The target is a DUF3806 domain-containing protein from the PVC group, possibly one domain of it: MNTPEQEPEELVVETAEGTVFSHTTEVEDFPQKVIPVNSAESVQFQSWEQNASEFLTAYAEPQSKNELIQYDEAFKAWQVSPVKQHSAQDVINLLGAYLGQRMVRDFDMEWVMVTDQYGQDYAVRHKSSELMTFPFSSVMKRIEDNEHEFIHGVYHVLKHELENGEFKQRTNSEQGGPPIP

The starting binder is a nanobody (VHH), numbered sequentially along the chain: DVQLVESGGGLVQPGGSLRLSCAASGRTSNIRVMGWFRQAPGKAREFVVAIYRSGLTLDAVSLEGRFTISRDNAKNTVYLQINSLRPEDTAVYYCASYSGREFYYPSSASDFDYWGQGTLVTVSS

Predicted complex (target, then binder):
């Protein structure tokens, strides 16, 4: 005698067509899965990085000797060009790989694949802390938002934050590094 | 968990100034970045300004330096100073905080961990 109606009448989420400004900003915690990239992926990223220098040639004469600023200048020129030689996906691949490979070389980071509730994305992760960043998504977001002049900024803010000890060290990895005070 | 409460919104005239406040409570010692975003009716959310725990600040270039973030650590509060207000600055302004391990260089697509309820700023004569 317990066969109740299983149909909720409706999930009525609309108000009387009014705008709702309130947010429940609470996002349930989902475990991130972080695994190293494989050798094929690493070779692909190296190839994109190598090809990124041709992007500079295609889009701007550099005004700066700073390579990061040169890429920002080229990215801006590509975004405003009426005739684009590279697709948005090409730019994401080339500049994302360039930025990520700079971080790997300069900041003791490594490429990983991250899986979470929003999908999969490639990141670079600091080997001795839990810090990571997503170079391909960083470029993609700037294209979508029509923003530029971010490559130099991302690099130097990351450098500043790593040097000032903002990120928690990985404790079970102490056999690979010194104890943290 | 972090709770963020904005205040200071209201109706202002073009050319005026306004200061918004965001009071943080809860596990505030873990906050690495705090920022302000805004959303005009019918538009996507837009990054305005952020401050890192180190004290470093970043502005959206398109806002021409009219928006300044500051912080009072004793009150666990950040402020958004908006100068030379224009009708296009009309929006709901949101405070947001980030405590995760991901390095954030904010953009309009940034997804911070905790968000306030927003405070409405209306710029009209």
């Amino acid at each position: 005698m317990n066969t109740p109606e299983q149909e909720p009448e409706e999930l009525v989420v609309e108000t009387a067509e009014g705008t709702v400004f309130s947010h429940t900003t609470e996002v349930e915690d989902f475990p991130q899965k972080v695994i190293p990239v494989n050798s094929a992926e690493s070779v692909q990223f190296q190839s994109w990085e190598q090809n990124a220098s041709e992007f500079l040639t295609a889009y701007a004469e550099p005004q700066s000797k700073n390579e990061l600023i040169q890429y920002d200048e080229a990215f801006k020129a590509w975004q405003v060009s009426p005739v684009k030689q590279h697709s948005a996906q090409d730019v994401i691949n080339l500049l994302g790989a360039y930025l990520g490979q700079r971080m790997v070389r300069d900041f003791d980071m490594e490429w990983v694949m991250v899986t979470d509730q929003y999908g999969q994305d490639y990141a670079v992760r600091h080997k001795s802390s839990e810090l990571m960043t997503f170079p391909f998504s960083s470029v993609m977001k700037r294209i979508e938002d029509n923003e530029h002049e971010f490559i130099h900024g991302v690099y130097h803010v990351l450098k500043h934050e790593l040097e000032n000890g903002e990120f928690k060290q990985r404790t079970n990895s102490e056999q690979g590094g010194p104890p943290i005070p | 968990d972090v709770q963020l409460v904005e205040s200071g919104g209201g109706l202002v005239q073009p050319g005026g100034s306004l200061r918004l406040s965001c009071a943080a409570s809860g596990r505030t010692s873990n906050i690495r970045v705090m920022g302000w975003f805004r959303q005009a009716p019918g538009k996507a959310r837009e990054f305005v300004v952020a401050i890192y725990r180190s004290g470093l600040t970043l502005d959206a270039v398109s806002l021409e330096g009219r928006f300044t973030i500051s912080r009072d650590n004793a009150k666990n509060t950040v402020y958004l100073q908006i100068n030379s207000l224009r009708p296009e600055d009309t929006a709901v302004y949101y405070c947001a905080s980030y405590s995760g391990r991901e390095f954030y260089y904010p953009s309009s697509a940034s997804d911070f961990d905790y968000w306030g309820q927003g405070t409405l700023v209306t710029v009209s004569s």

All structures and binding effects here come from computational prediction, and none from laboratory measurement.

Design 1 is R101K/E102Y/Y104E, in CDR3. R101 lies against target E130 and E102 against target F134, while Y104 has no lasting contact. The combination makes predicted binding much stronger, and it becomes the incumbent. The pose shifts. Y102 hydrogen-bonds to target Q32 and rests on M132 and F134, E104 forms a salt bridge with target K141, and K101 only grazes the target. Binder D111 also pairs with target K141, and binder S107 hydrogen-bonds to target R142. An aromatic ring on a nonpolar patch and acids near basic residues plausibly both help, though their contributions cannot be separated.

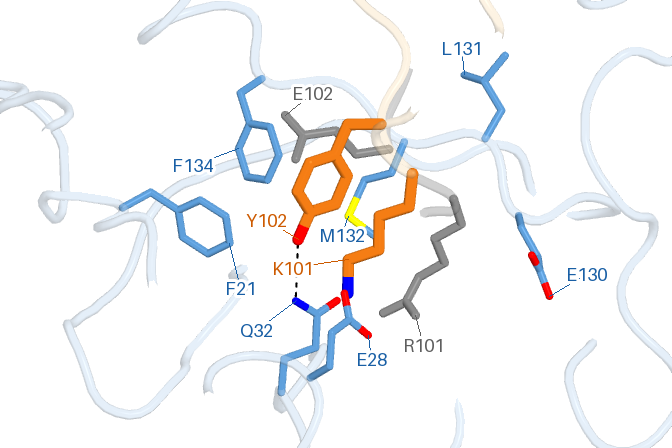
E102Y and R101K near target Q32, E130, M132 and F134, with old side chains gray, new ones orange and target residues blue. Here and below, any dashes link polar atoms that lie close in one sampled model; the text goes by what most predictions agree on, which may be fewer bonds.

Design 2 is S107T/Y114S, both in CDR3. S107 hydrogen-bonds to target R142 and E147, and Y114 makes no steady contact. For this variant, the modelled interface binds better, so it takes over as the incumbent. T107 keeps both bonds, S114 stays out of contact, and binder F103 gains target F167. Threonine may hold the hydroxyl more rigidly, but the contacts do little to explain the gain.

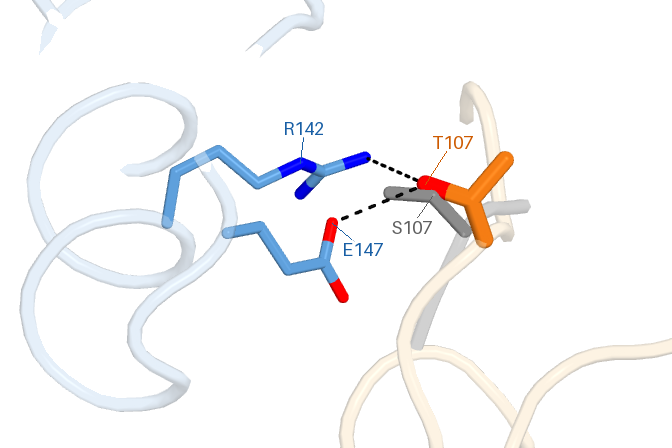
S107T beside target R142 and E147.

Design 3 is R32A/Y52L/F103Y, with a change in each CDR. Binder R32 touches target F167, and Y52 covers target V157 and E161. F103 sits among target L131, T133, V157, L158, E161 and F167, its backbone hydrogen-bonded to M132 and T133. This binder is predicted to be a much weaker hit than the incumbent, with no reliable placement on the target. Shortened side chains and a hydroxyl in a largely nonpolar pocket are all possible causes.

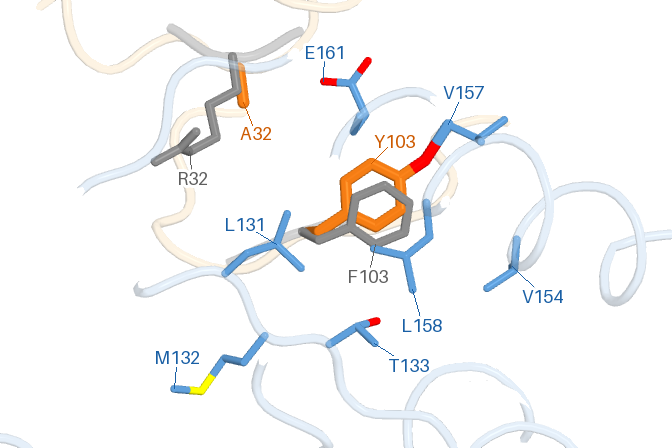
F103Y and R32A, with target L131, M132, T133, V157 and L158.

Design 4 is L56F/T107S. L56, in CDR2, rests on target V157 and H160, and T107 hydrogen-bonds to target R142 and E147. The pair makes computed binding weaker and is dropped. F56 reaches the same residues as leucine, S107 keeps only the R142 bond, and binder F103 loses target F167. The ring may fit the helix surface less well, or undoing the threonine may be the cost.

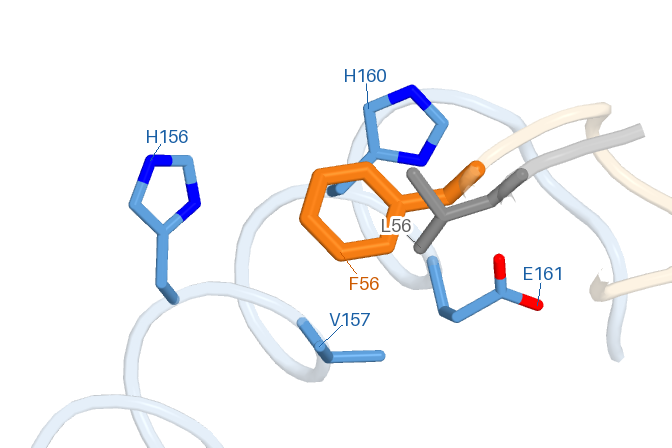
L56F beside target H156, V157, H160 and E161.

Design 5 is Y102F/D111K, both in CDR3. Y102 hydrogen-bonds to target Q32 and lies on M132 and F134, while D111 forms salt bridges with target K141 and R142. For this variant, the interface is predicted to bind far worse. F102 keeps its neighbours but loses the hydrogen bond. K111 brings a positive charge close to target R142, and binder E104 loses its bridge to target K141. Repulsion at this basic patch is a likely cause, and the missing hydroxyl may add to it.

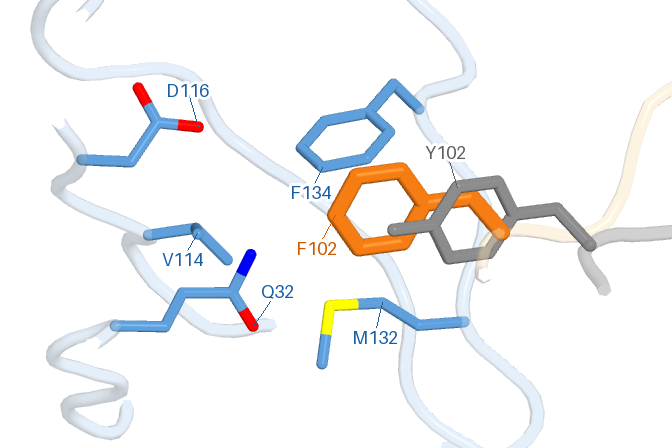
Y102F with target Q32, M132 and F134.

Design 6 is Y102G/E104Y/T107S. In the incumbent, Y102 contacts target Q32, M132 and F134, E104 pairs with target K141, and T107 bonds to target R142 and E147. The resulting binder is a far weaker predicted hit, and no dependable complex emerges. Removing a ring and a salt bridge together probably leaves CDR3 poorly anchored, and glycine may also loosen the loop.

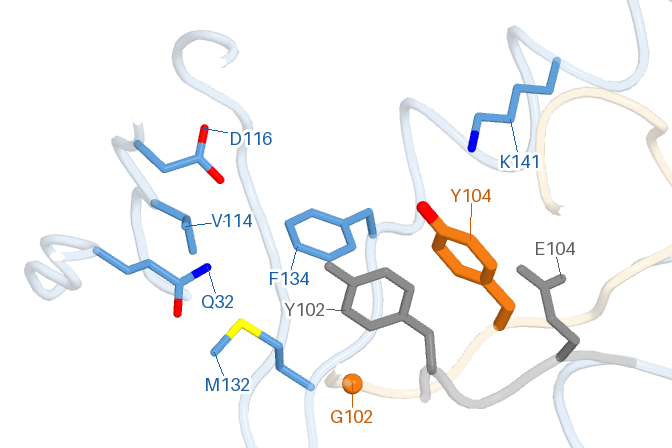
Y102G and E104Y, with target Q32, M132, F134 and K141.

Design 7 is Y102E/D111N. It replaces the tyrosine that spans target Q32, M132 and F134 and the aspartate paired with target K141 and R142. These changes make modelled binding much weaker. E102, the starting residue, retains only F134, and N111 merely brushes the two basic residues. Asparagine keeps the size of aspartate without its charge, so lost attraction and reduced nonpolar cover could both contribute.

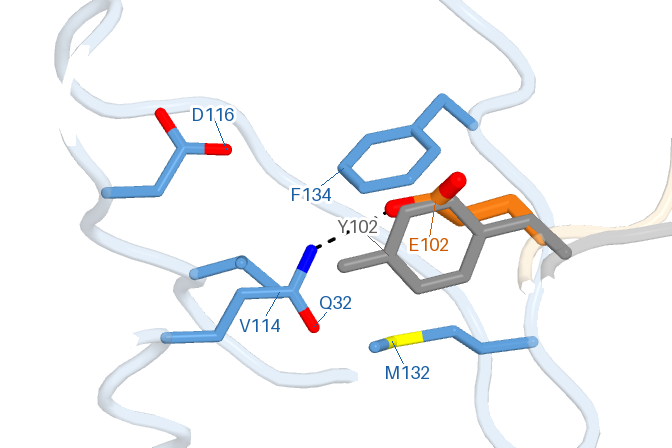
Y102E with target Q32, M132 and F134.

Design 8 is Y52N/L56I, both in CDR2. Y52 lies over target V157 and E161, and L56 over target V157 and H160. For this variant, the computed interface binds far worse, and its position on the target is uncertain. Small, polar asparagine seems the likelier culprit, since it cannot cover a valine as a ring does, while isoleucine preserves the size and greasiness of leucine.

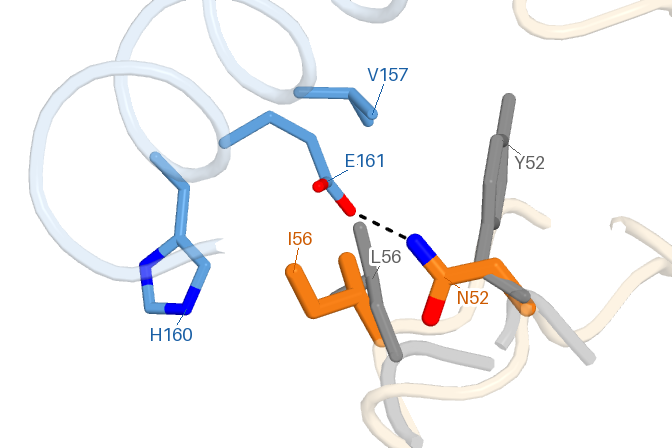
L56I and Y52N near target V157, H160 and E161.

Design 9 is L56I/P106V. L56 contacts target V157 and H160, and P106, in CDR3, has no stable partner. This binder is predicted to be a stronger hit than the incumbent and replaces it. I56 keeps the same partners, and V106 makes no steady contact. Binder S54 leaves target E166 and settles against H160 and E161, adding a backbone hydrogen bond to E161, while binder F103 loses target F167. Isoleucine may seat CDR2 more snugly, or removing proline may relax CDR3. The result also points to Y52N as the main problem in design 8.

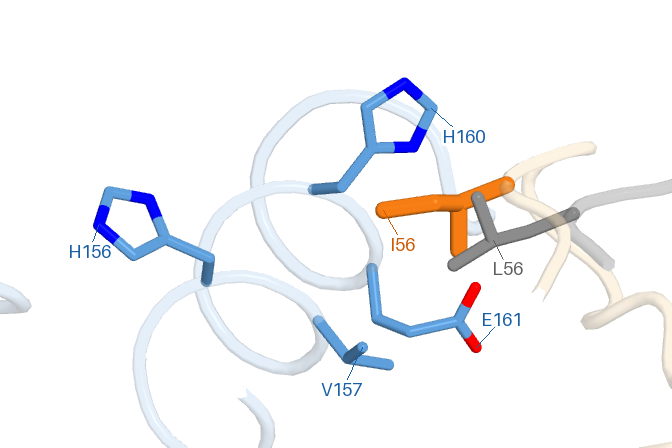
L56I beside target H156, V157, H160 and E161.

Design 10 is I56A/Y98D. I56 sits on target V157 and H160, while Y98, in CDR3, does not steadily touch the target. The two changes make predicted binding much weaker. The pose moves: A56 reaches only H160, binder R32 leaves target F167, and binder D111 ends up near the like-charged target E147. Alanine is probably too short to cover V157. D98 still makes no steady contact, but could disturb the loop's own structure.

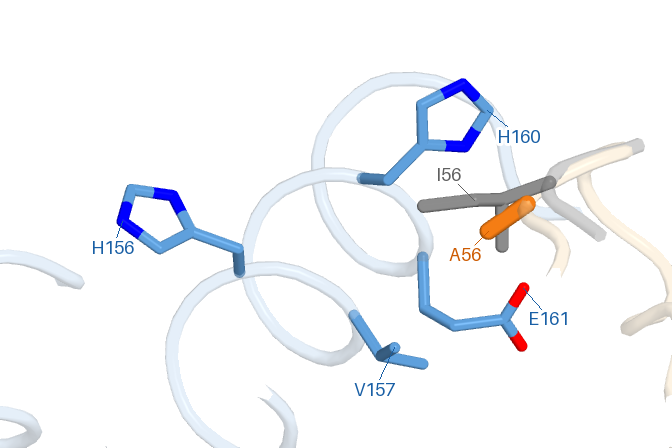
I56A beside target V157, H160 and E161.

Design 11 is Y102M/Y105T. Y102 contacts target Q32, M132 and F134. Y105, also in CDR3, lies across target F150, G153, V154 and V157, with a backbone hydrogen bond to R142. For this variant, the interface is expected to bind far worse, and the prediction settles on no credible pose. Methionine lacks the ring and hydroxyl, and threonine is probably too small to span the surface beneath position 105.

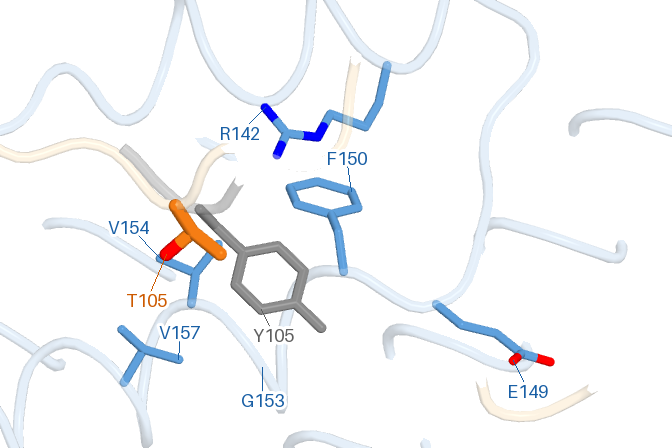
Y105T with target R142, F150, G153, V154 and V157.

Design 12 is R32I/Y52N/Y102Q. Binder R32 leans on target F167, Y52 on target V157 and E161, and Y102 on target M132 and F134, with its hydrogen bond to Q32. This binder is a much weaker computed hit than the incumbent and cannot be placed with confidence. Two aromatic rings give way to polar amides, which likely cover nonpolar surface poorly. The effect of R32I cannot be read separately.

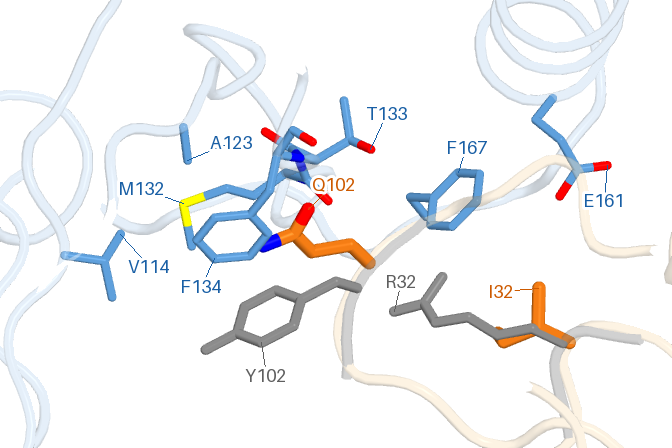
Y102Q and R32I, laid onto the incumbent's pose, with target M132, F134, E161 and F167.

Design 13 is F103Y/Y105V. F103 occupies the pocket lined by target L131, T133, V157, L158 and E161, and Y105 covers target F150, G153, V154 and V157. The pair makes modelled binding much weaker. Y103 has no persistent contact, so the backbone bonds to target M132 and T133 are gone. V105 touches target V154, V157 and L158 but loses the backbone bond to R142. The pocket may not accommodate a hydroxyl, although the smaller residue at 105 could also displace the loop.

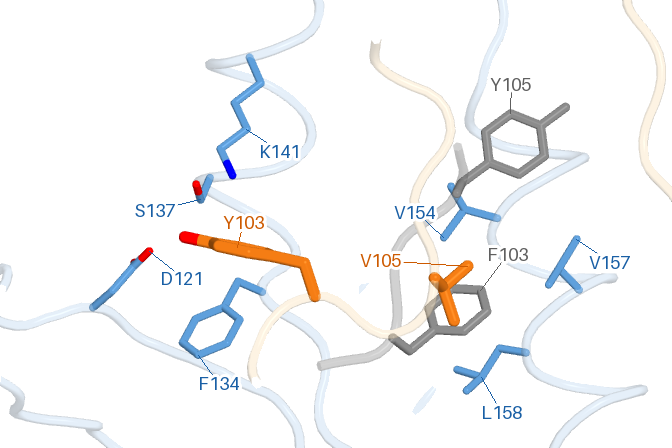
F103Y and Y105V, with target F134, K141, V154, V157 and L158.

Design 14 is R32Y/I56G/Y98D. Binder R32 meets target F167, I56 meets target V157 and H160, and Y98 has no regular partner. For this variant, the predicted interface binds far worse. Y32 keeps F167 and adds a hydrogen bond to target E161, but G56 only skims target H160 and E161, and binder S54 loses its backbone bond to E161. Losing the side chain at 56 plausibly unseats CDR2. Y98D is shared with design 10, however, and could account for both results.

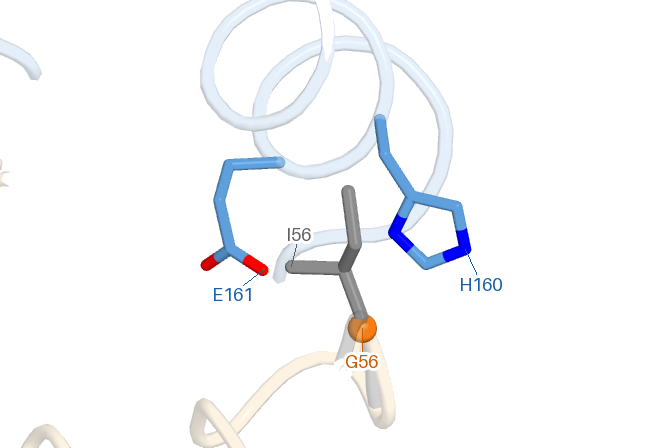
I56G near target H160 and E161, with the old binder laid onto the new pose.

Design 15 is Y52F/F103N. Y52 rests on target V157 and E161, and F103 fills the pocket beside target L131 and L158. This binder is predicted to be a far weaker hit than the incumbent, with no trustworthy docking. Y52F keeps the ring, so the stronger suspect is F103N, which offers a small polar group to a mostly hydrophobic site.

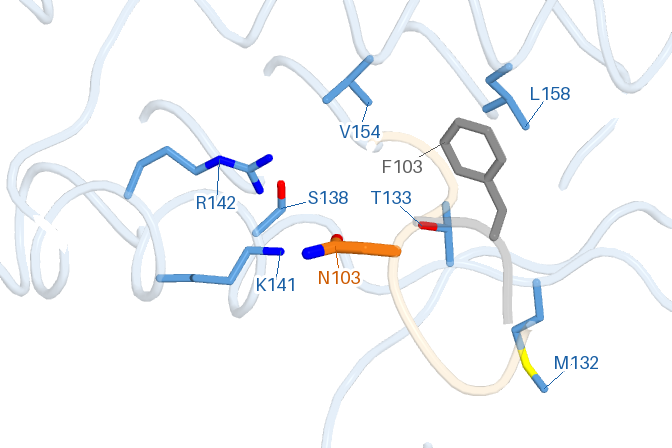
F103N, laid onto the incumbent's pose, with target M132, T133, V154 and L158.

Design 16 is S54Q/I56T/F103Y. S54, in CDR2, hydrogen-bonds to target H160 and E161 and touches N164. I56 lies on target V157 and H160, and F103 sits in its pocket by target L158. Together the changes make computed binding much weaker and leave the pose unresolved. Glutamine may crowd the helix and threonine offers less nonpolar surface, while F103Y again accompanies a large loss.

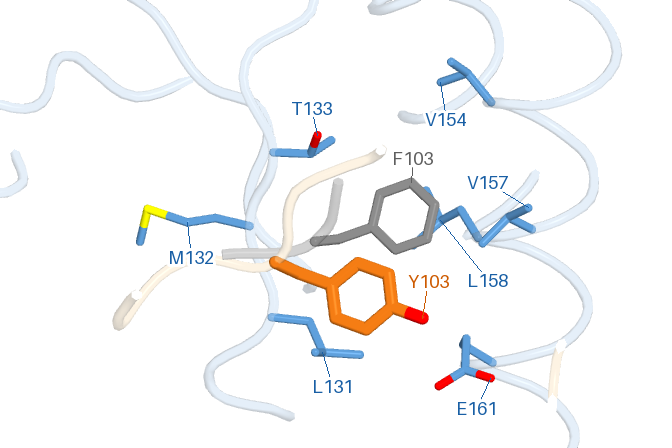
F103Y with target L131, M132, T133, V157 and L158.

Design 17 is S54V/Y105K. S54 bonds to target H160 and E161, and Y105 spans target F150, G153, V154 and V157. For this variant, the modelled interface binds far worse, and no convincing complex forms. Valine has no hydroxyl for hydrogen bonding, and lysine would put a positive charge on a nonpolar surface near target R142. Either could explain the loss.

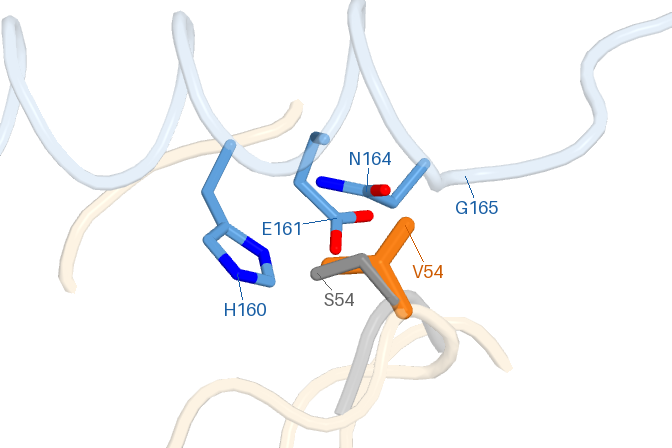
S54V, laid onto the incumbent's pose, with target H160, E161 and N164.

The best overall is design 9, which carries L56I/R101K/E102Y/Y104E/P106V/S107T/Y114S. Its interface is confidently modelled, and it is predicted to bind far better than the starting nanobody.

Its sequence is: DVQLVESGGGLVQPGGSLRLSCAASGRTSNIRVMGWFRQAPGKAREFVVAIYRSGITLDAVSLEGRFTISRDNAKNTVYLQINSLRPEDTAVYYCASYSGKYFEYVTSASDFDSWGQGTLVTVSS

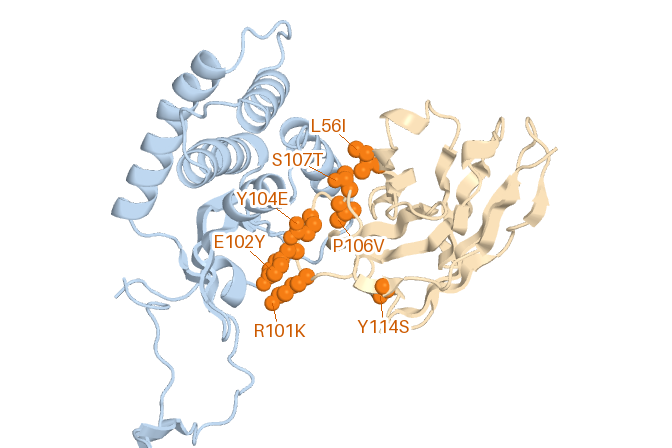
The final complex, with the target pale blue, the binder pale orange and side chains that differ from the start as orange spheres.

The predictions favor an aromatic CDR3 over the target's nonpolar surface. Binder F103 fills the pocket by target L131, V157 and L158 and makes backbone bonds to M132 and T133. Y105 covers the target helix around G153 and V154, and Y102 lies on target M132 and F134 while bonding to Q32, as does binder K101. Along the same helix, CDR2 does best with an aromatic residue at 52, a small hydroxyl-bearing one at 54 and a medium aliphatic one at 56. Binder R32 adds contact with target F167.

At target K141 and R142, the predictions favor acidic partners, with binder D111 providing the salt bridge in the final model. E104 and T107 arrive in improved designs but are not among that model's main contacts.

They disfavor removing or reversing the charge at binder 111, replacing the rings at 52, 102, 103 or 105 with smaller or charged side chains, adding a hydroxyl at 103, and shrinking 56. Every design alters several positions at once, so these preferences are inferred from combinations.